The starting design is a nanobody modeled against a bacterial transcriptional regulator of the Crp/Fnr family.

Target: MADSLETFDVQQFLSKAGVGKTIASFSKGSPIYAQGDTCDAVYYVQDGTIKLTVVSESGKQATIALLNPGDFAGEECMSTLQPFRSASATALTDCVLLRLTKIEMKRVVDAEVAMSGLFIAHLLARTNRIQADLIDQLFNSSEKRLARTLLLLANFGKEGVTETLVPDISQETLAAMIGCTRSRVNFFLNRFRKLGFIDYDERIRVNKSLLQVILHD

Starting nanobody: QVQLQESGGGLVQAGGSLRLSCAASGRTDSIVAMGWFRQAPGKEREFVAAVFRPNGSTYYADSVKGRFTISRDNAKNTVFLQMNSLKPEDTAVYYCAGNTTGEFSTDGKGIDYWGKGTQVTVSS

Predicted structure:
């Protein structure tokens, strides 16, 4: 935890660096930029909350981030490989933003160690959140379904039943039962074994701790 | 066309208070952002504060935070700057500024309308 980040005054820092900046106000619900727009600037959130959304080729929409005071928006614009906004940004509340051009932002990051440090901390926080969201998207419902299926097959929790062994069925059959790939089933089983939720000999023995997977959310 | 007229400047002792007013006339319904800049002798003009319509959001230069308050009376098309705990360093000509967009550059470039300025002098 960086206890100095909230004492660092970005406004004063940018003023001392001689970087021209634009103050932009957006009312709640207003678009800030759209997915697919050419990008020419990075925003720093001074006040309010920004919502980032994406739309897939099939028209499905997802919220991928909420950005609060101290966060940057549109920072992917700093990549030499991405000339377009990867998401739409909308003001979730009334917002006051500081807008820096791509050129101005690059100059400050290259020349000012404190700004580089702040920007890196922001990127690491975003990366960690994205990784957590990706893990949830890839594994959550399939993982829960597999755990529930294993518990059911082992007759776990039934009165008068002491057996905790899953019948001898293939990973292909388990995959078909829960609606995912065999590769996914293998991944989850190995993970459950490493965590101590199951023991894997010739047959799967289900431990009580496997309930943690189902009861979590 | 929009005209901006400042008033309320004057001489005050350090620690005192002044309230500046900026009356907008003409096609004032097009003004989304209004604010104040100041210029001390021999120095560059610097941003002081801005207020934005319709949400009333404000933004202040670091040097005046906590001492100055900007407000807007939409019915009278007037912006106020309440200046408390004044210091000799606050001595400057204060200019009202207005923009037709929701943006306000702190270097003063791209500002659509300027007032003529009002002198504030803070003596020790």
């Amino acid at each position: 935890m960086a206890d100095s980040l909230e004492t660092f005054d970005v406004q004063q820092f940018l003023s001392k660096a001689g970087v021209g900046k634009t103050i932009a106000s957006f009312s709640k619900g207003s678009p800030i930029y759209a997915q697919g727009d050419t990008c020419d600037a990075v925003y720093y959130v001074q006040d309010g909350t920004i919502k980032l959304t994406v739309v897939s080729e099939s028209g499905k929409q997802a919220t991928i981030a909420l950005l609060n005071p101290g966060d940057f928006a549109g920072e992917e614009c700093m990549s030499t490989l991405q000339p377009f906004r990867s998401a739409s940004a909308t003001a979730l509340t009334d917002c006051v933003l500081l807008r820096l051009t791509k050129i101005e932002m690059k100059r400050v990051v290259d020349a000012e160690v404190a700004m580089s440090g702040l920007f890196i901390a922001h990127l690491l926080a975003r990366t960690n959140r994205i990784q957590a969201d990706l893990i949830d998207q890839l594994f959550n419902s399939s993982e829960k379904r597999l755990a529930r299926t294993l518990l059911l097959l082992a007759n776990f929790g039934k009165e008068g039943v002491t057996e905790t062994l899953v019948p001898d069925i293939s990973q292909e059959t388990l995959a078909a039962m829960i609606g995912c790939t065999r590769s996914r089933v293998n991944f989850f089983l190995n993970r459950f074994r490493k965590l101590g939720f199951i023991d894997y000999d010739e047959r799967i023995r289900v431990n009580k701790s496997l309930l943690q997977v189902i009861l979590h959310d | 066309q929009v005209q901006l007229q400042e008033s309320g400047g004057g001489l005050v002792q350090a620690g005192g208070s002044l309230r500046l007013s900026c009356a907008a006339s003409g096609r004032t319904d097009s003004i989304v952002a209004m604010g104040w800049f100041r210029q001390a002798p021999g120095k560059e003009r610097e941003f002081v504060a801005a207020v934005f319509r319709p949400n009333g959001s404000t933004y202040y230069a670091d040097s005046v935070k906590g001492r100055f308050t900007i407000s807007r009376d939409n019915a009278k098309n007037t912006v106020f700057l309440q200046m408390n705990s004044l210091k000799p360093e606050d001595t400057a000509v204060y200019y009202c500024a207005g923009n037709t967009t929701g943006e306000f550059s702190t270097d003063g470039k791209g500002i659509d309308y300027w007032g003529k300025g009002t002198q504030v002098t803070v003596s020790s």

Numbering runs sequentially along each chain, not by an antibody scheme. The binder's CDR3 lies along a target strand, making backbone hydrogen bonds to target Lys21, Ile23 and Ser25, while CDR2 and framework Phe47 cover target Ile23. Every structure and binding outcome here is computed, not measured. Each mutant is compared with the parent sequence, the best design so far.

## Positions 55 and 105

Binder Asn55 in CDR2 hydrogen-bonds to target Ser25 and touches Asp94; binder Ser105 in CDR3 hydrogen-bonds to target Thr22. Asn55Trp with Ser105His binds about as well as the parent sequence: true or false?

False; predicted binding is far worse. No reliable placement emerges, perhaps because rings crowd these small polar sites.

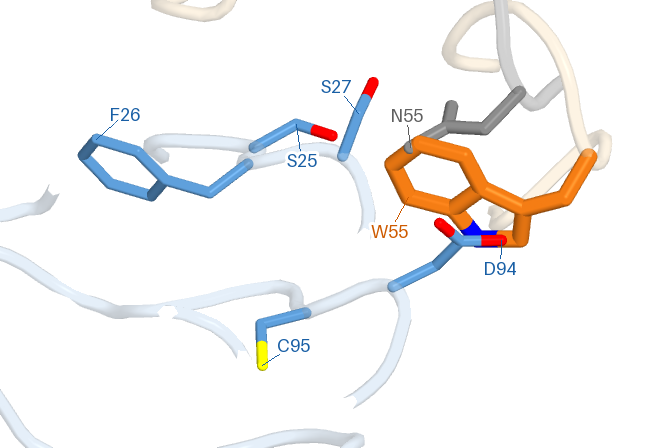
Asn55Trp near target Ser25 and Asp94, with the old side chain gray, the new one orange and target residues blue. Here and below, any dashes link polar atoms that lie close in one sampled model; some don't hold up in repeat predictions, and the text doesn't count them.

## Positions 59 and 105

Binder Tyr59 in CDR2 rests against target Ile23, Gln46 and Leu98. Does binding get better or worse with Tyr59His and Ser105Trp, which also removes the hydroxyl bonded to target Thr22?

Far worse, the prediction says, and the placement is uncertain. Histidine may cover the partly hydrophobic patch poorly, or tryptophan may not fit.

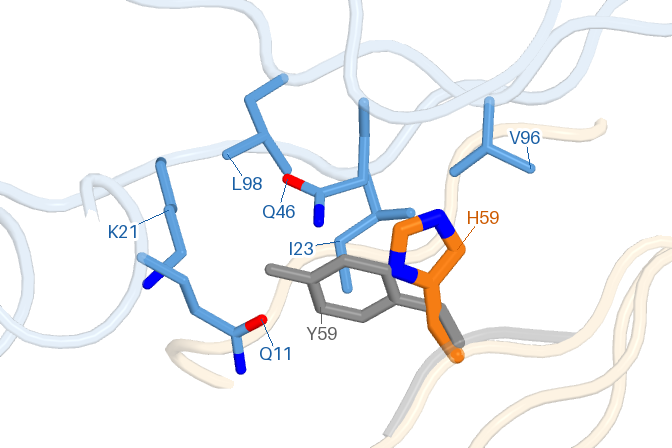
Tyr59His, laid onto the earlier design's pose, near target Ile23, Gln46 and Leu98.

## Positions 102 and 105

Binder Gly102 in CDR3 pairs its backbone with target Ser25, and binder Ser105 bonds to target Thr22. After Gly102Val and Ser105Asp, does binding go down?

Yes, it is predicted to fall. Both bonds survive, and the framework gains contacts with target Gln11 and Gln12, so the contacts do not explain the decline.

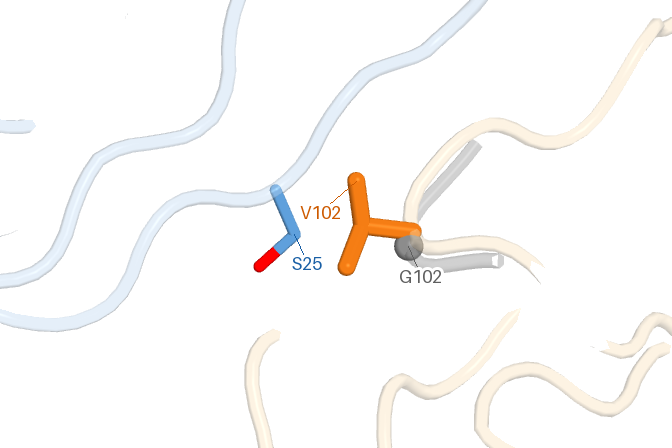
Gly102Val beside target Ser25.

## Positions 59 and 104

Binder Phe104 in CDR3 pairs its backbone with target Ile23, which binder Tyr59 also touches. True or false: with Tyr59Ser and Phe104Met, the binder falls behind the parent sequence?

True; predicted binding is far weaker, with no dependable arrangement. Serine probably leaves tyrosine's patch uncovered, though methionine may contribute.

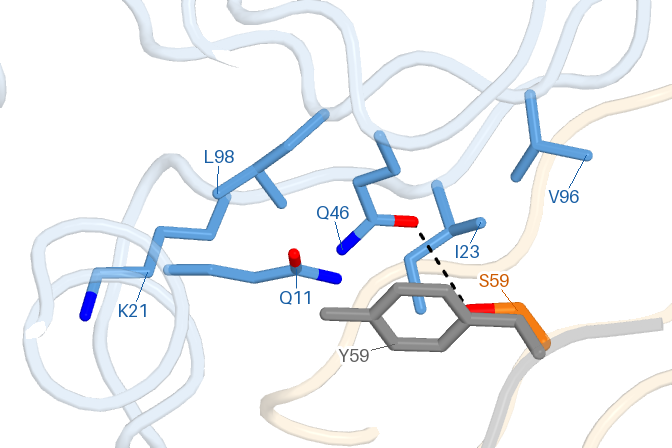
Tyr59Ser near target Ile23, Gln46 and Leu98.

## Positions 32 and 55

Binder Val32 in CDR1 has no lasting target contact, while binder Asn55 meets target Ser25 and Asp94. Val32Gln with Asn55Thr leaves binding about level: true or false?

False; predicted binding improves, and this becomes the parent sequence. Thr55 keeps both contacts, Gln32 makes none, and binder Tyr59 now reaches target Lys21. Compact, polar threonine plausibly suits the site, but neither replacement can be credited alone.

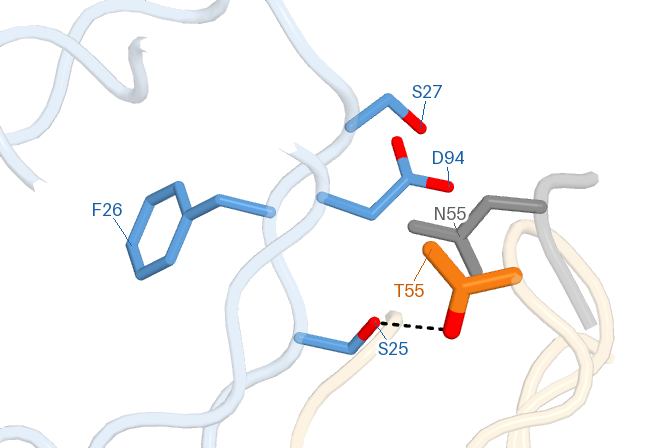
Asn55Thr near target Ser25 and Asp94.

## Positions 55 and 102

Binder Thr55 and Gly102 both hydrogen-bond to target Ser25. Which way does binding move with Thr55Ile and Gly102Lys?

Most likely neither way, by prediction, so the parent sequence stays. Ile55 still touches target Asp94 but has no hydroxyl for Ser25. Lys102 keeps the backbone bond, leans against target Ser25 and bonds to Ser27. Loss and gain may cancel.

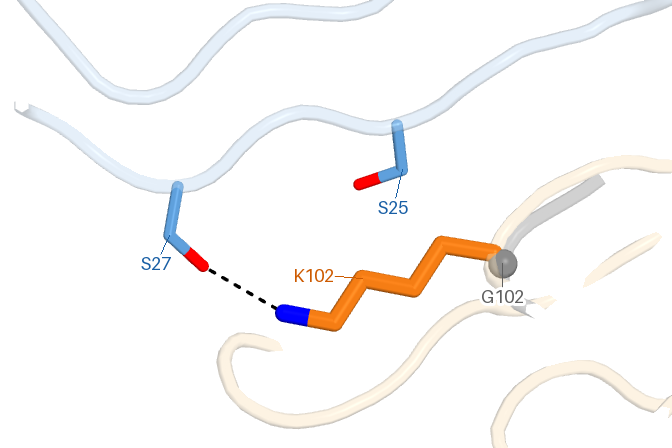
Gly102Lys beside target Ser25 and Ser27.

## Positions 104 and 105

Binder Phe104 and Ser105 hydrogen-bond to target Ile23 and Thr22, respectively. Do Phe104Leu and Ser105Asp weaken binding?

Yes, predicted binding drops. Both bonds persist, but binder Tyr59 shifts from target Lys21 to Gln11, and binder Asp62 leaves target Ser15. Both mutants carrying Asp105 have declined, suggesting that its charge is unwelcome.

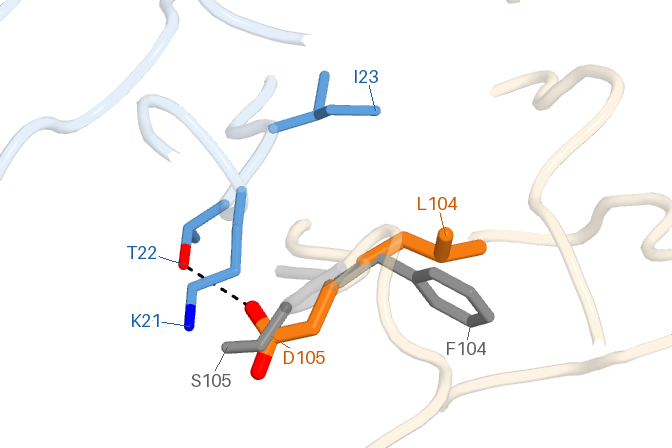
Phe104Leu and Ser105Asp along target Lys21, Thr22 and Ile23.

## Positions 59 and 103

Binder Glu103 in CDR3 touches target Thr22 and Ala24 and forms a salt bridge with Arg99; binder Tyr59 spans target Lys21, Ile23, Gln46 and Leu98. True or false: Tyr59Ile with Glu103Met binds less well?

True, and the predicted loss is large. Met103 touches the same residues but cannot pair charges. Ile59 reaches only target Ile23, which binder Phe47 no longer touches. Lost coverage and the lost salt bridge may both matter.

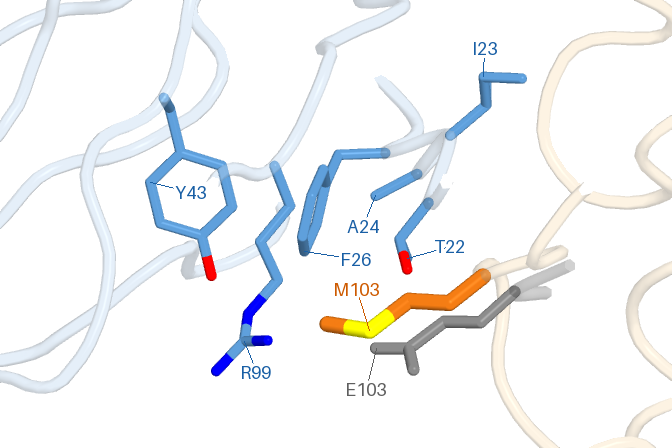
Glu103Met near target Thr22, Ala24 and Arg99.

## Positions 52 and 59

Binder Phe52 in CDR2 lies against target Ile23 and Ser25, sharing Ile23 with binder Tyr59. Phe52Gln with Tyr59Phe matches the parent sequence: true or false?

False; computed binding is far poorer, with no trustworthy placement. Glutamine removes a hydrophobic ring and phenylalanine removes a hydroxyl; either could be costly.

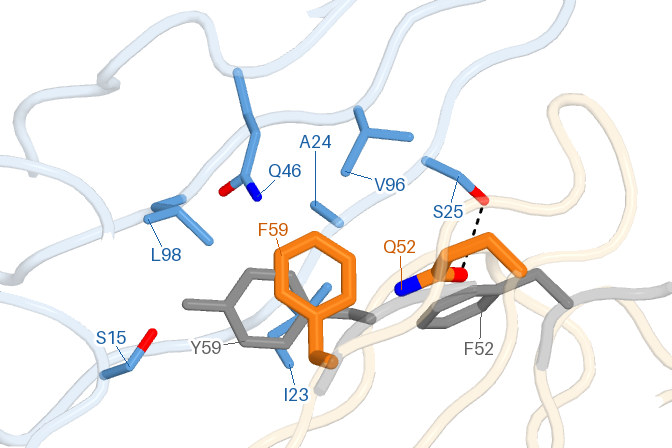
Tyr59Phe and Phe52Gln near target Ile23, Ser25, Gln46 and Leu98.

## Positions 59 and 104 again

Binder Tyr59 and Phe104 meet target Ile23 through side chain and backbone, respectively. Is binding better or worse with Tyr59Leu and Phe104Tyr?

Much worse, according to the model, which cannot settle on an arrangement. Leucine is hydrophobic but probably lacks tyrosine's reach; the effect of Tyr104 remains unknown.

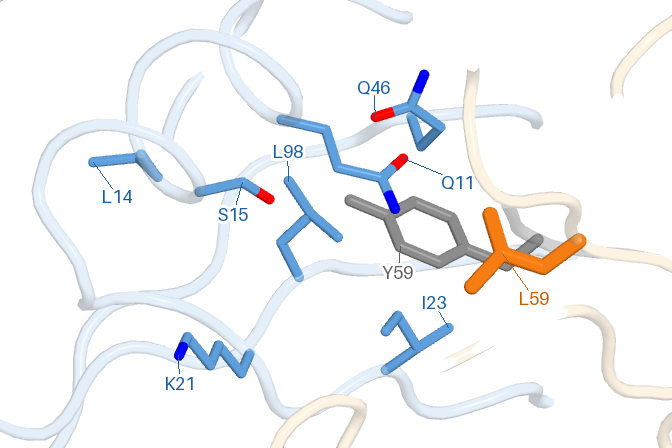
Tyr59Leu near target Lys21, Ile23, Gln46 and Leu98.

## Positions 52 and 59 again

Phe52Tyr and Tyr59Trp keep both of these binder residues aromatic where they cover target Ile23. Does binding fall?

Yes, predicted binding falls steeply, and the complex is poorly defined. Aromatic character alone seems insufficient; size and the placement of polar atoms may matter too.

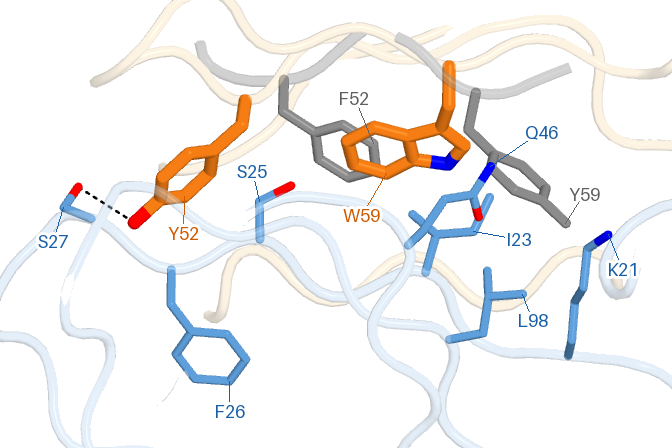
Tyr59Trp and Phe52Tyr near target Ile23, Ser25 and Leu98.

## Positions 54 and 59

Binder Pro54 in CDR2 only grazes target Ser27, while binder Tyr59 covers the patch around target Leu98. True or false: Pro54Leu with Tyr59Ile loses ground?

True; predicted binding is far worse, with no credible placement. Every mutant replacing Tyr59 has fared badly, which implicates it, although each carries a second replacement.

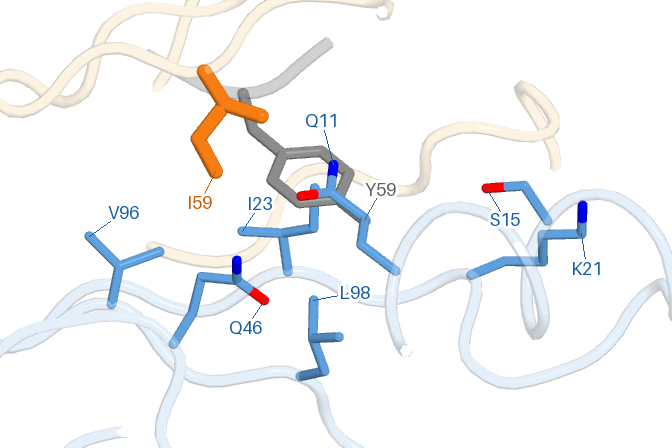
Tyr59Ile near target Lys21, Ile23, Gln46 and Leu98.

## Positions 30 and 104

Binder Ser30 in CDR1 makes no regular target contact, and binder Phe104 pairs with target Ile23. Ser30Ile with Phe104Ile binds about as well as the parent sequence: true or false?

False; it is predicted to bind better and becomes the parent sequence. Ile30 stays clear and Ile104 keeps the backbone bond, so the contacts offer no explanation. Beta-branched isoleucine might favor the strand shape at 104.

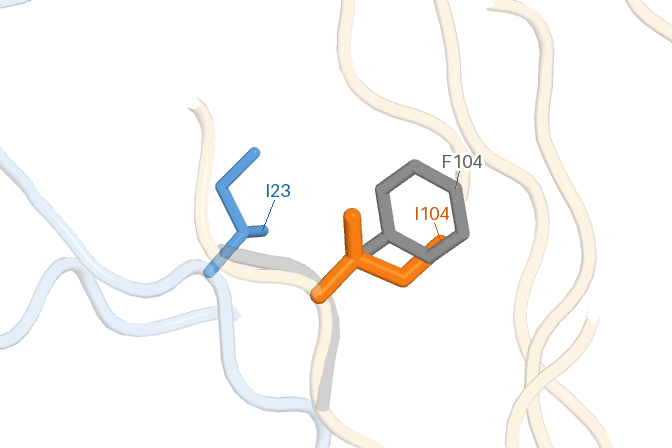
Phe104Ile beside target Ile23.

## Positions 54 and 102

Binder Pro54 brushes target Ser27, and binder Gly102 pairs with target Ser25. Do Pro54Lys and Gly102Ala help or hurt?

They are predicted to help, and both enter the parent sequence. Lys54 remains peripheral, while Ala102 keeps the bond and adds contact with target Ser25. Binder Asp62 gains a bond to target Gln12 and touches Lys16; binder Tyr59 trades a bond to target Ser15 for simple contact. A methyl group may steady CDR3, though Lys54 could share the credit.

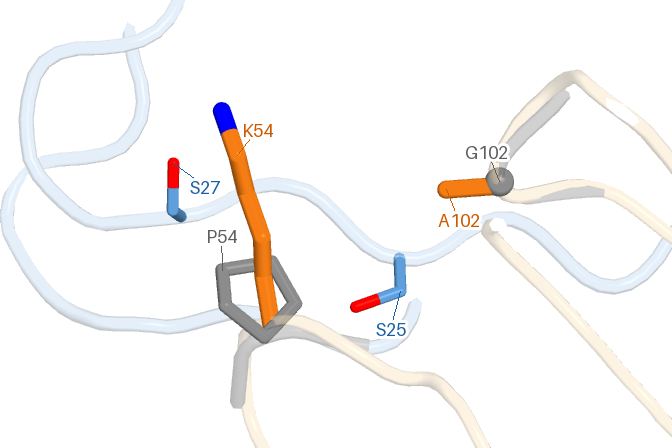
Gly102Ala and Pro54Lys near target Ser25 and Ser27.

## Positions 106 and 107

In CDR3, binder Thr106 bonds to the backbone of target Lys21 and touches Ile23, while binder Asp107 has no consistent contact. After Thr106Asp and Asp107Leu, does binding go down?

No, predicted binding stays about level, and the parent sequence stands. Asp106 bonds to the target backbone from Gly18 to Lys21 and forms a salt bridge with Lys21; Leu107 touches target Gly18 and Gly20. But position 106 leaves target Ile23, and the bonds from binder Asp62 and Ser105 vanish, perhaps offsetting the gains.

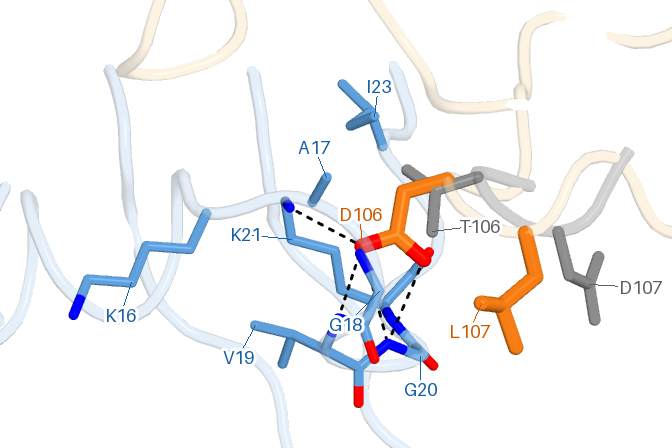
Thr106Asp and Asp107Leu beside target Gly18, Val19, Gly20 and Lys21.

## What the target asks for

The best design carries Ser30Ile, Val32Gln, Pro54Lys, Asn55Thr, Gly102Ala and Phe104Ile. Its modeled interface is confident, and it is predicted to bind far better than the start.

Final nanobody: QVQLQESGGGLVQAGGSLRLSCAASGRTDIIQAMGWFRQAPGKEREFVAAVFRKTGSTYYADSVKGRFTISRDNAKNTVFLQMNSLKPEDTAVYYCAGNTTAEISTDGKGIDYWGKGTQVTVSS

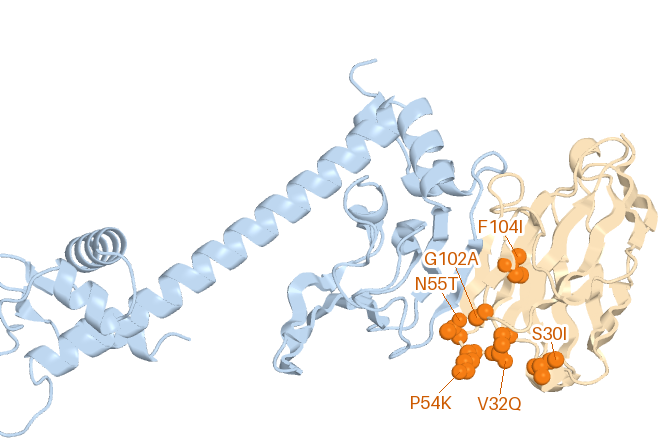
The final complex, target pale blue and binder pale orange, with side chains that differ from the start as orange spheres.

The predictions favor a CDR3 paired with the target backbone at Lys21, Ile23 and Ser25. Along it, they favor small alanine at 102, glutamate at 103 facing target Arg99, isoleucine at 104, serine at 105 and threonine at 106, where aspartate with Leu107 does about as well. Binder Phe47, Phe52 and Tyr59 cover target Ile23, compact polar Thr55 meets target Ser25, and binder Asp62 reaches the helix at target Gln12 and Ser15.

Because replacements come in pairs, individual preferences remain inferences. Still, the predictions argue against replacing Tyr59 or Phe52, removing the charge at 103, adding a bulky ring at 55, or putting a ring or aspartate at 105.